# Minibinder substitutions against an antitoxin VbhA domain-containing protein from Xanthomonadaceae

Target sequence: MKQGSTHSPLPLDEQEAQLRHAHVESWIADQHAAGFGVDQHMANALDAYLEGAVALPELLTELRRPYLQ

Starting binder: MKKSIKEILEEIFEILKKKFGISSRFYNDLKAYFSERREDSEEYVKDLYILLSMAGFKGSKLSKILSKLDLADSDESVEEKLEKILEAIDKV

The predicted pose of the binder on its target:
Amino acid sequence: MKQGSTHSPLPLDEQEAQLRHAHVESWIADQHAAGFGVDQHMANALDAYLEGAVALPELLTELRRPYLQ
Amino acid sequence: MKKSIKEILEEIFEILKKKFGISSRFYNDLKAYFSERREDSEEYVKDLYILLSMAGFKGSKLSKILSKLDLADSDESVEEKLEKILEAIDKV
């Protein structure tokens, strides 16, 4: 069996980590401004993105669940 | 003369890179993600909501885009919705 892990999660340099943090903060702020919360499922996905464990496509999949519908 | 959905998406991504300060890594991830999706997927539209919010497309502009995507005529094609997004972000 090949090591068939995703190739997207790479170690983050400091600049990329800061940008991911800014992206997440901006999205969360918009959710709050629209009156929506961030549930545990979203929070886990966001944390994984911030840590570099997942790439953007996986994060989008988790966040796009149209507010769990 | 007609743009494909992938061509429209590439224009949107270039605007995001230029005007909204996304990193090259983020840009490359976007291109990879969308190259493997089916062109007629409503997922593109929903993903762009999230991407615009992450890029800092704030306030009334994001609300206007969301209004066009959530409350727009449901008969609109994915291509038509994407062109509205392109037009809106290009005007910023």

All structures and outcomes here are computed predictions, not measurements.

## Phenylalanine in place of Leu51, asparagine in place of Met54

This mutant is predicted to bind far worse than the starting binder and has no reliable pose. In the binder's third helix, Leu51 rests on target Leu56 and Leu60, and Met54 on target His23 and Leu59. Extra bulk or a polar amide may suit this largely hydrophobic patch poorly.

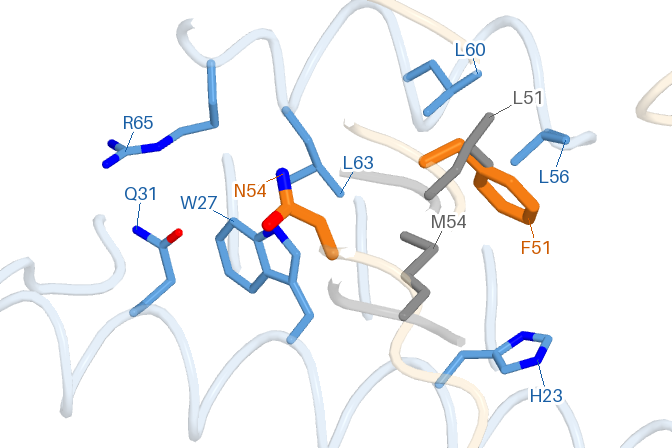
Substitutions at 51 and 54 near target His23, Leu56 and Leu60, with old side chains gray, new ones orange and target residues blue. Only one of the repeated predictions is pictured each time, with dashes for its possible hydrogen bonds; the discussion ignores those that don't recur across predictions.

## Phenylalanine in place of Tyr49, tyrosine in place of Gly59

Predicted binding improves, making this mutant the incumbent. Binder position 49 has no lasting contact either way. In the fourth helix, Tyr59 adds a backbone hydrogen bond to target Asp30 and lies against Asp30, Ala33 and Ala34. Covering surface that glycine left unused plausibly helps.

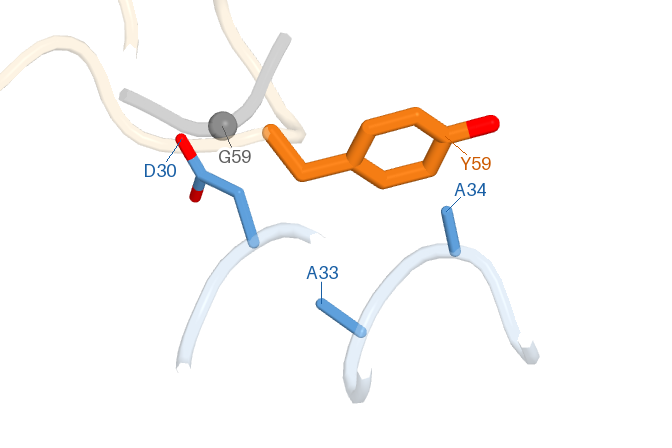
Tyrosine in place of Gly59, with target Asp30, Ala33 and Ala34.

## Lysine in place of Arg25, phenylalanine in place of Leu51

The pair is predicted to bind much worse, with no dependable pose. Arg25, in the binder's second helix, touches target Leu10 and Glu16 and hydrogen-bonds to the Pro11 backbone. Lysine keeps the charge but has different bonding geometry. Phe51 recurs, so crowding there is also suspect.

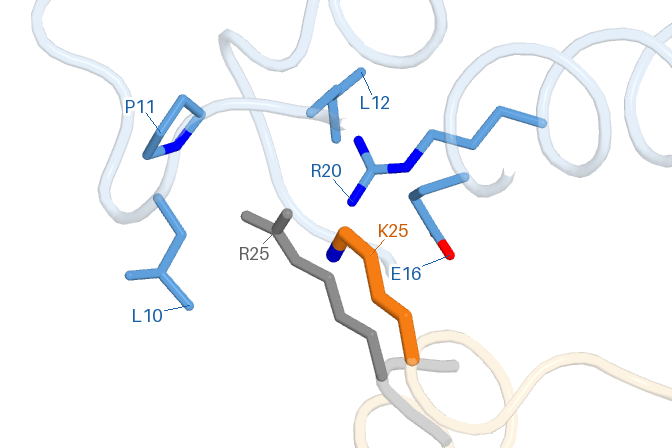
Lysine in place of Arg25, overlaid on the incumbent's pose near target Pro11 and Glu16.

## Serine in place of Asp47, valine in place of Leu48 and Ile50, phenylalanine in place of Met54

Predicted binding is far worse, and the pose is uncertain. Serine cannot keep Asp47's salt bridge to target Arg64, and valine shortens a side chain resting on target Leu60, Leu63 and Arg64. Binder position 54 grows, while 48 has no regular contact to lose. No single cause can be separated.

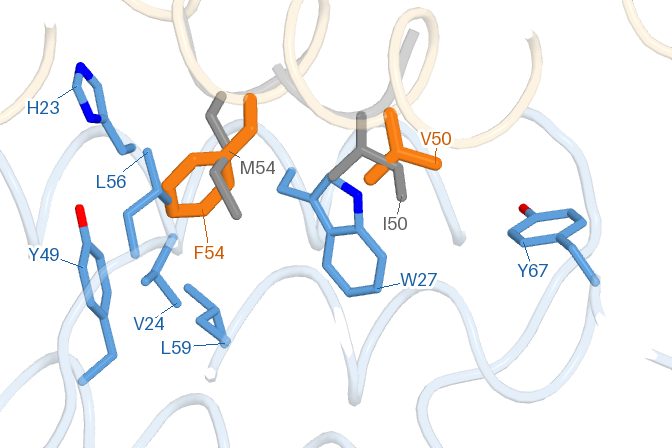
Phe54 and Val50, with target His23, Trp27, Leu59 and Tyr67.

## Valine in place of Gly21, phenylalanine in place of Ile50

This mutant is predicted to bind worse. Val21, in a binder loop, gains contact with target Leu19 and a backbone hydrogen bond to His23. Phe50 reaches target Tyr67 but leaves Leu60, and binder Tyr33 and Ser53 lose hydrogen bonds to target Arg64 and Ser26. The ring may shift the helix unfavorably, despite contacts gained elsewhere.

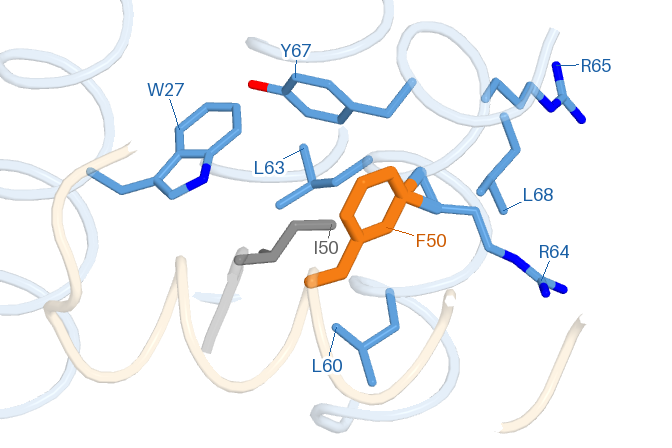
Phenylalanine in place of Ile50, with target Leu60, Leu63, Arg64 and Tyr67.

## Glutamate in place of Ser4, threonine in place of Lys61

Better binding is predicted, and both substitutions carry forward. Neither position holds a contact with the target. Binder Met54 gains target Leu56 while binder Asp29 loses target Pro57, but the contacts do not clearly explain the improvement.

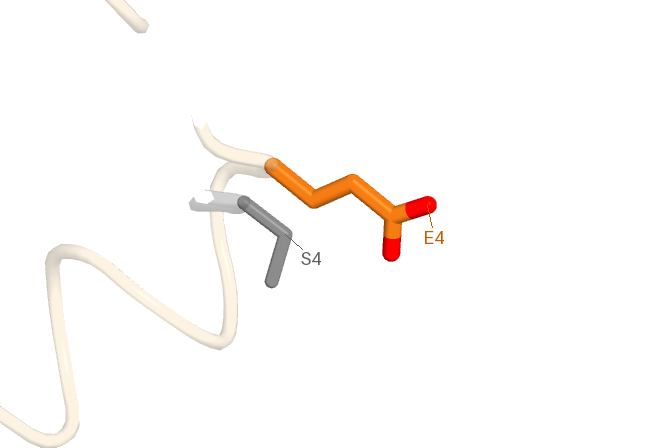
Glutamate in place of Ser4, with no target residue close enough to draw.

## Methionine in place of Phe57, phenylalanine in place of Tyr59

The mutant is predicted to bind worse than the incumbent. Binder loop position 57 still only grazes target Asp30, and Phe59 keeps tyrosine's contacts. Binder Met54 slips off target Leu56, though the cause remains unclear.

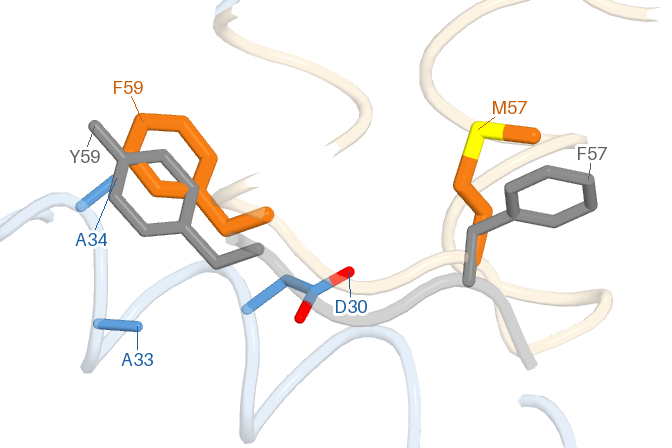
Phe59 and Met57, with target Asp30, Ala33 and Ala34.

## Serine in place of Met54, tryptophan in place of Tyr59

Predicted binding falls sharply, leaving no trustworthy pose. Small, polar serine probably cannot replace Met54's packing against target His23, Leu56 and Leu59. Tryptophan may also fit poorly beside target Ala33 and Ala34.

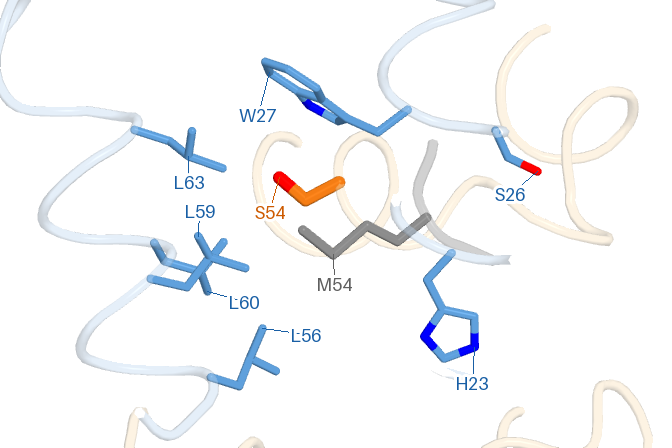
Serine in place of Met54, with target His23, Leu56 and Leu59.

## Threonine in place of Arg25 and Ser53

This mutant is predicted to bind far worse and finds no convincing pose. Thr25 is probably too short to reach target Glu16. Binder Ser53 sits against target Trp27 and hydrogen-bonds to Ser26 and Asp30. Threonine retains a hydroxyl, but its branching may disturb the helix.

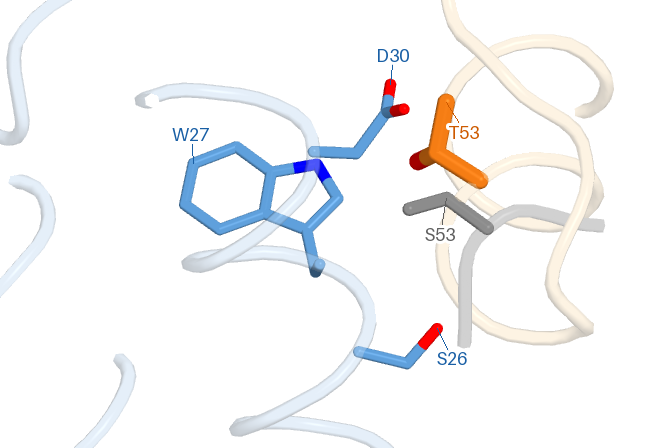
Threonine in place of Ser53, with target Ser26, Trp27 and Asp30.

## Arginine in place of Asp47, phenylalanine in place of Ile50

Much worse binding is predicted, without a reliable pose. Binder Arg47 puts a positive charge where aspartate paired with target Arg64, suggesting repulsion. Phe50 again adds bulk beside target Leu60 and Leu63.

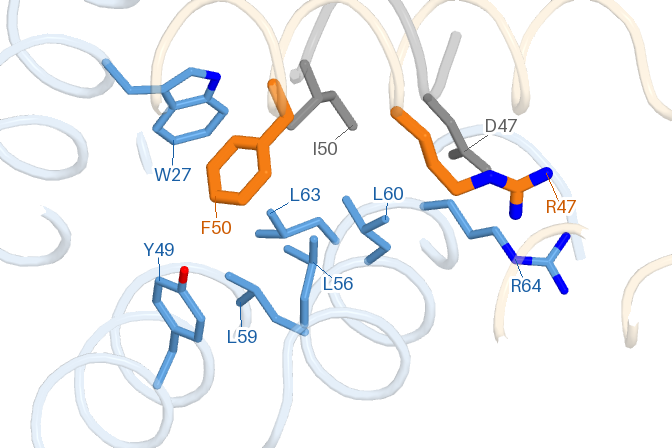
Phe50 and Arg47, with target Leu60, Leu63 and Arg64.

## Glycine in place of Asp29, glutamate in place of Arg37, asparagine in place of Ser53 and Leu62

The combination is predicted to bind far worse, and its placement is uncertain. Glu37 removes a like charge near target Arg64, but Gly29 gives up a side chain touching target Leu56 and may loosen the binder's second helix. Asn53 alters a hydrogen-bonding position, and Asn62 replaces a leucine that may support the fold.

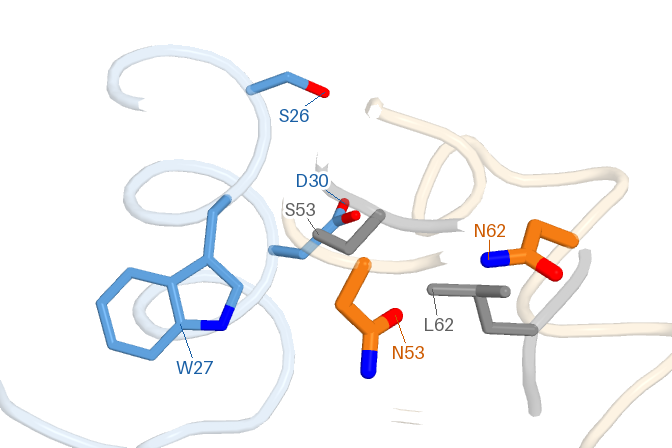
Asn53 and Asn62, overlaid on the incumbent's pose near target Ser26, Trp27 and Asp30.

## Glutamate in place of Asp29, isoleucine in place of Lys46, alanine in place of Leu51, phenylalanine in place of Met54

This mutant is predicted to bind better and becomes the incumbent. Phe54 keeps methionine's partners and adds target Val24, Trp27, Tyr49, Leu60 and Leu63, plus a backbone hydrogen bond to His23. Ala51 largely withdraws from the target, perhaps leaving room that the earlier Phe54 mutant lacked beside Leu51.

The longer Glu29 forms a salt bridge with target Arg20 and hydrogen-bonds to the Leu56 backbone, while Ile46 picks up target Leu68. Credit belongs to the set.

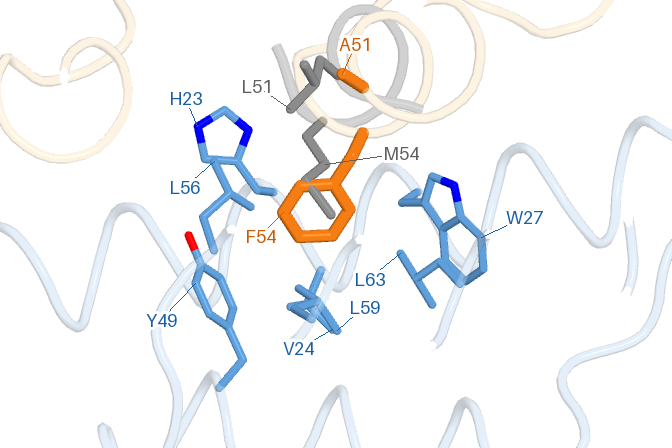
Phe54 and Ala51, with target His23, Val24, Trp27, Tyr49 and Leu56.

## Valine in place of Ile50, glutamine in place of Ser53

Predicted binding is better again, and both substitutions stay. Val50 regains target Leu60 while keeping Leu63, Arg64 and Tyr67. Ser53 hydrogen-bonds to target Trp27 in the incumbent, whereas Gln53 lies against that ring and bonds to target Asp30, Gln31 and Tyr67. Its reach may offer what threonine and asparagine could not.

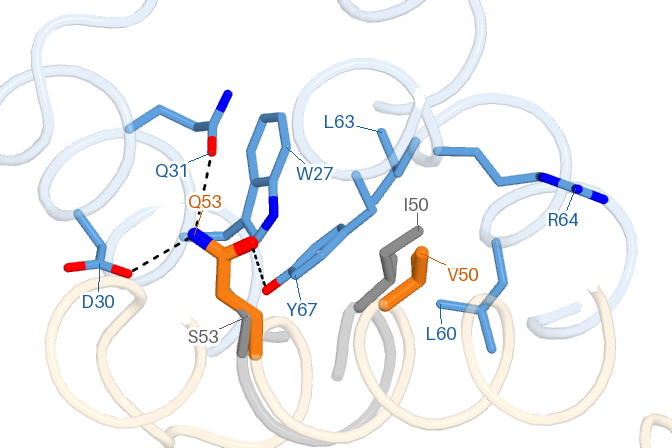
Val50 and Gln53, with target Trp27, Asp30, Gln31, Leu60 and Tyr67.

## Threonine in place of Phe49, tryptophan in place of Phe54

These substitutions are predicted to make binding far worse, and no pose is dependable. Thr49 removes a ring that now touches target Tyr67. Tryptophan may overfill the pocket around binder position 54.

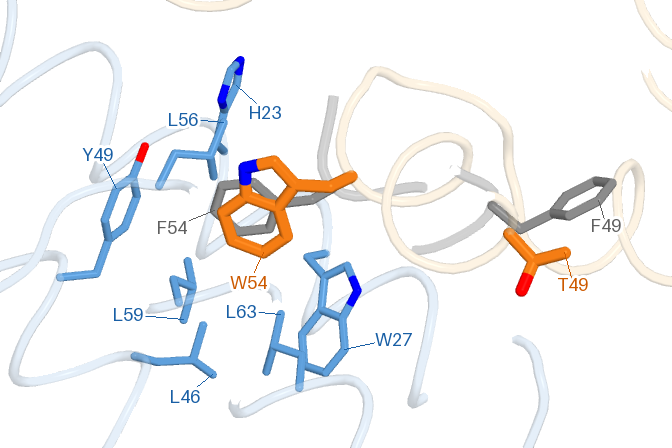
Trp54 and Thr49, with target His23, Trp27, Tyr49 and Leu59.

## Tyrosine in place of Phe54, lysine in place of Leu66

The mutant is predicted to bind much worse, although the contacts show no reason. Tyr54 keeps phenylalanine's partners, and binder position 66 still just brushes target Tyr67. Burying a hydroxyl may be costly, or Lys66 may unsettle the binder's fourth helix.

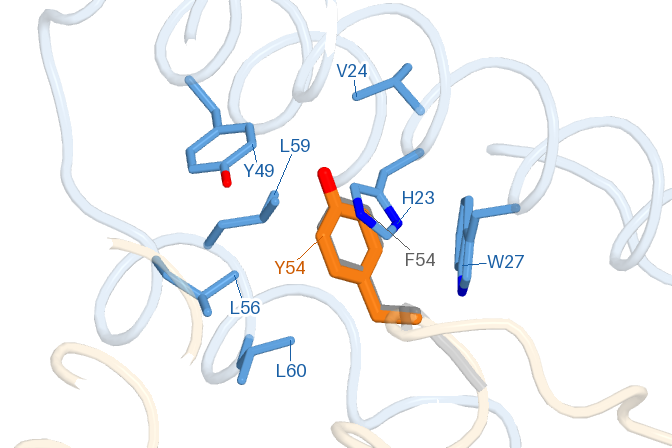
Tyrosine in place of Phe54, with target His23, Trp27, Tyr49 and Leu59.

## Threonine in place of Ile22, lysine in place of Phe26

Far worse binding is predicted. Thr22 loses a faint contact with target His23. Lys26 still touches target His23 and Leu56 and gains a salt bridge to Glu16, but binder Ser23 loses its hydrogen bond to that glutamate. Binder Glu29 also loses its bonds to target Arg20 and Leu56. The new charge pair seems a poor trade for the ring and this network.

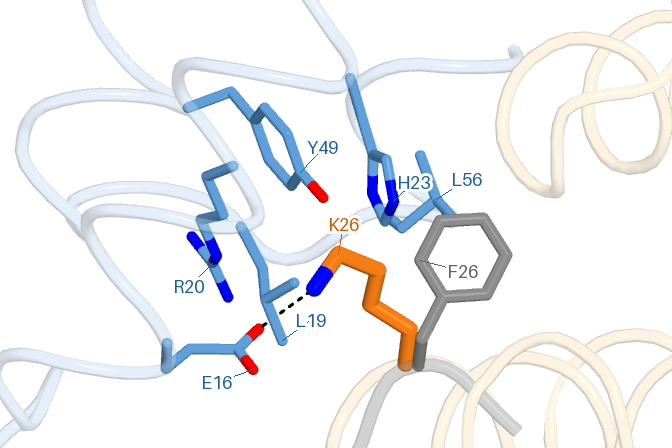
Lysine in place of Phe26, with target Glu16, Arg20, His23 and Leu56.

## Methionine in place of Tyr33, serine in place of Asp47

This mutant is predicted to bind better and replaces the incumbent. Flexible Met33 preserves packing on target Pro57 and Leu60. Ser47 exchanges the salt bridge to target Arg64 for a hydrogen bond, so that charge pair appears dispensable here. Binder Arg37 no longer sits near Arg64, possibly easing repulsion, and binder Gln53 gains a hydrogen bond to target Trp27.

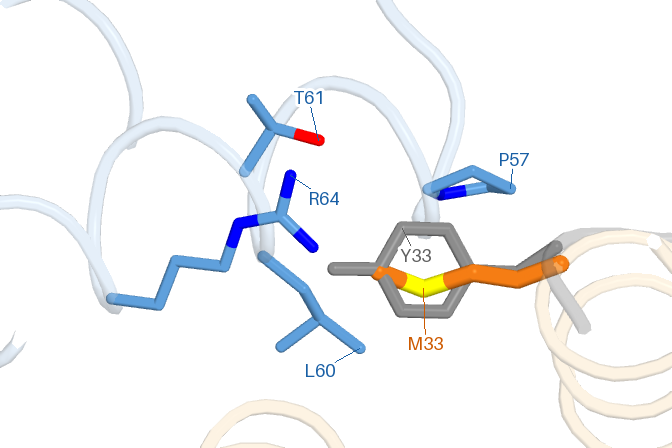
Methionine in place of Tyr33, with target Pro57, Leu60 and Arg64.

## Aspartate in place of Glu43, valine in place of Ile46, leucine in place of Phe54, histidine in place of Phe57

Predicted binding is far worse. The shorter Asp43 loses the salt bridge to target Arg64, and Leu54 retains only target His23 and Trp27, apparently underfilling the pocket. Binder Gln53 loses its bonds to target Asp30 and Gln31. Val46 gains target Arg64, and His57 gains target His23 and Ser26, but these do not compensate.

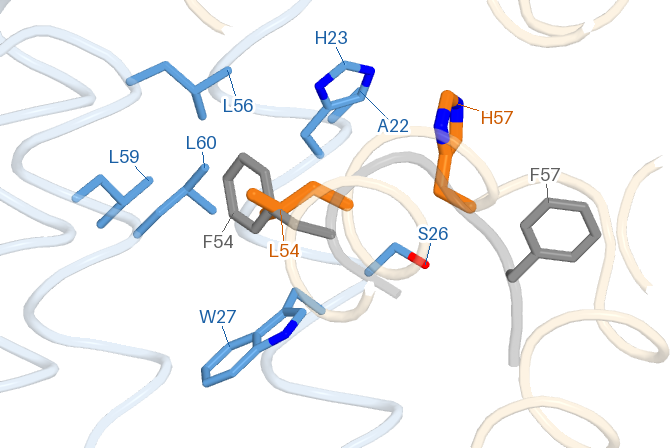
Leu54 and His57, with target His23, Ser26, Trp27 and Leu59.

## The resulting binder

The best design is the mutant that introduces Met33 and Ser47. It has a confidently modelled interface and is predicted to bind far better than the starting binder.

Final sequence: MKKEIKEILEEIFEILKKKFGISSRFYNELKAMFSERREDSEEYVISLFVALQFAGFKYSTLSKILSKLDLADSDESVEEKLEKILEAIDKV

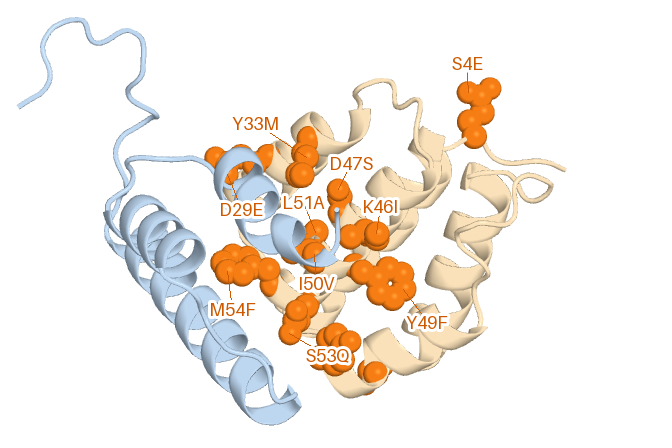
The final complex, with the target pale blue, the binder pale orange and substituted side chains as orange spheres.

## What this target wants

The predictions favor phenylalanine at binder position 54, filling the pocket lined by target His23, Val24, Trp27, Tyr49 and Leu56, Leu59, Leu60 and Leu63. Small neighbors, Val50 and Ala51, accompany it. Binder Phe26, Leu30, Met33 and Ile46 extend the hydrophobic face, and Tyr59 covers target Ala34 and Phe36.

Around this core, they favor polar side chains with suitable reach: binder Glu29 for target Arg20, Gln53 for target Trp27, Asp30 and Gln31, and Glu43 with Ser47 for target Arg64. Binder Ser23 and Arg25 hold the edge near target Glu16 and Pro11.

The predictions discourage rings at binder positions 50 and 51, positive charge at 26 or 47, replacing Arg25, and smaller, larger or more polar alternatives to Phe54. Each was tried alongside other substitutions, so these warnings remain inferences.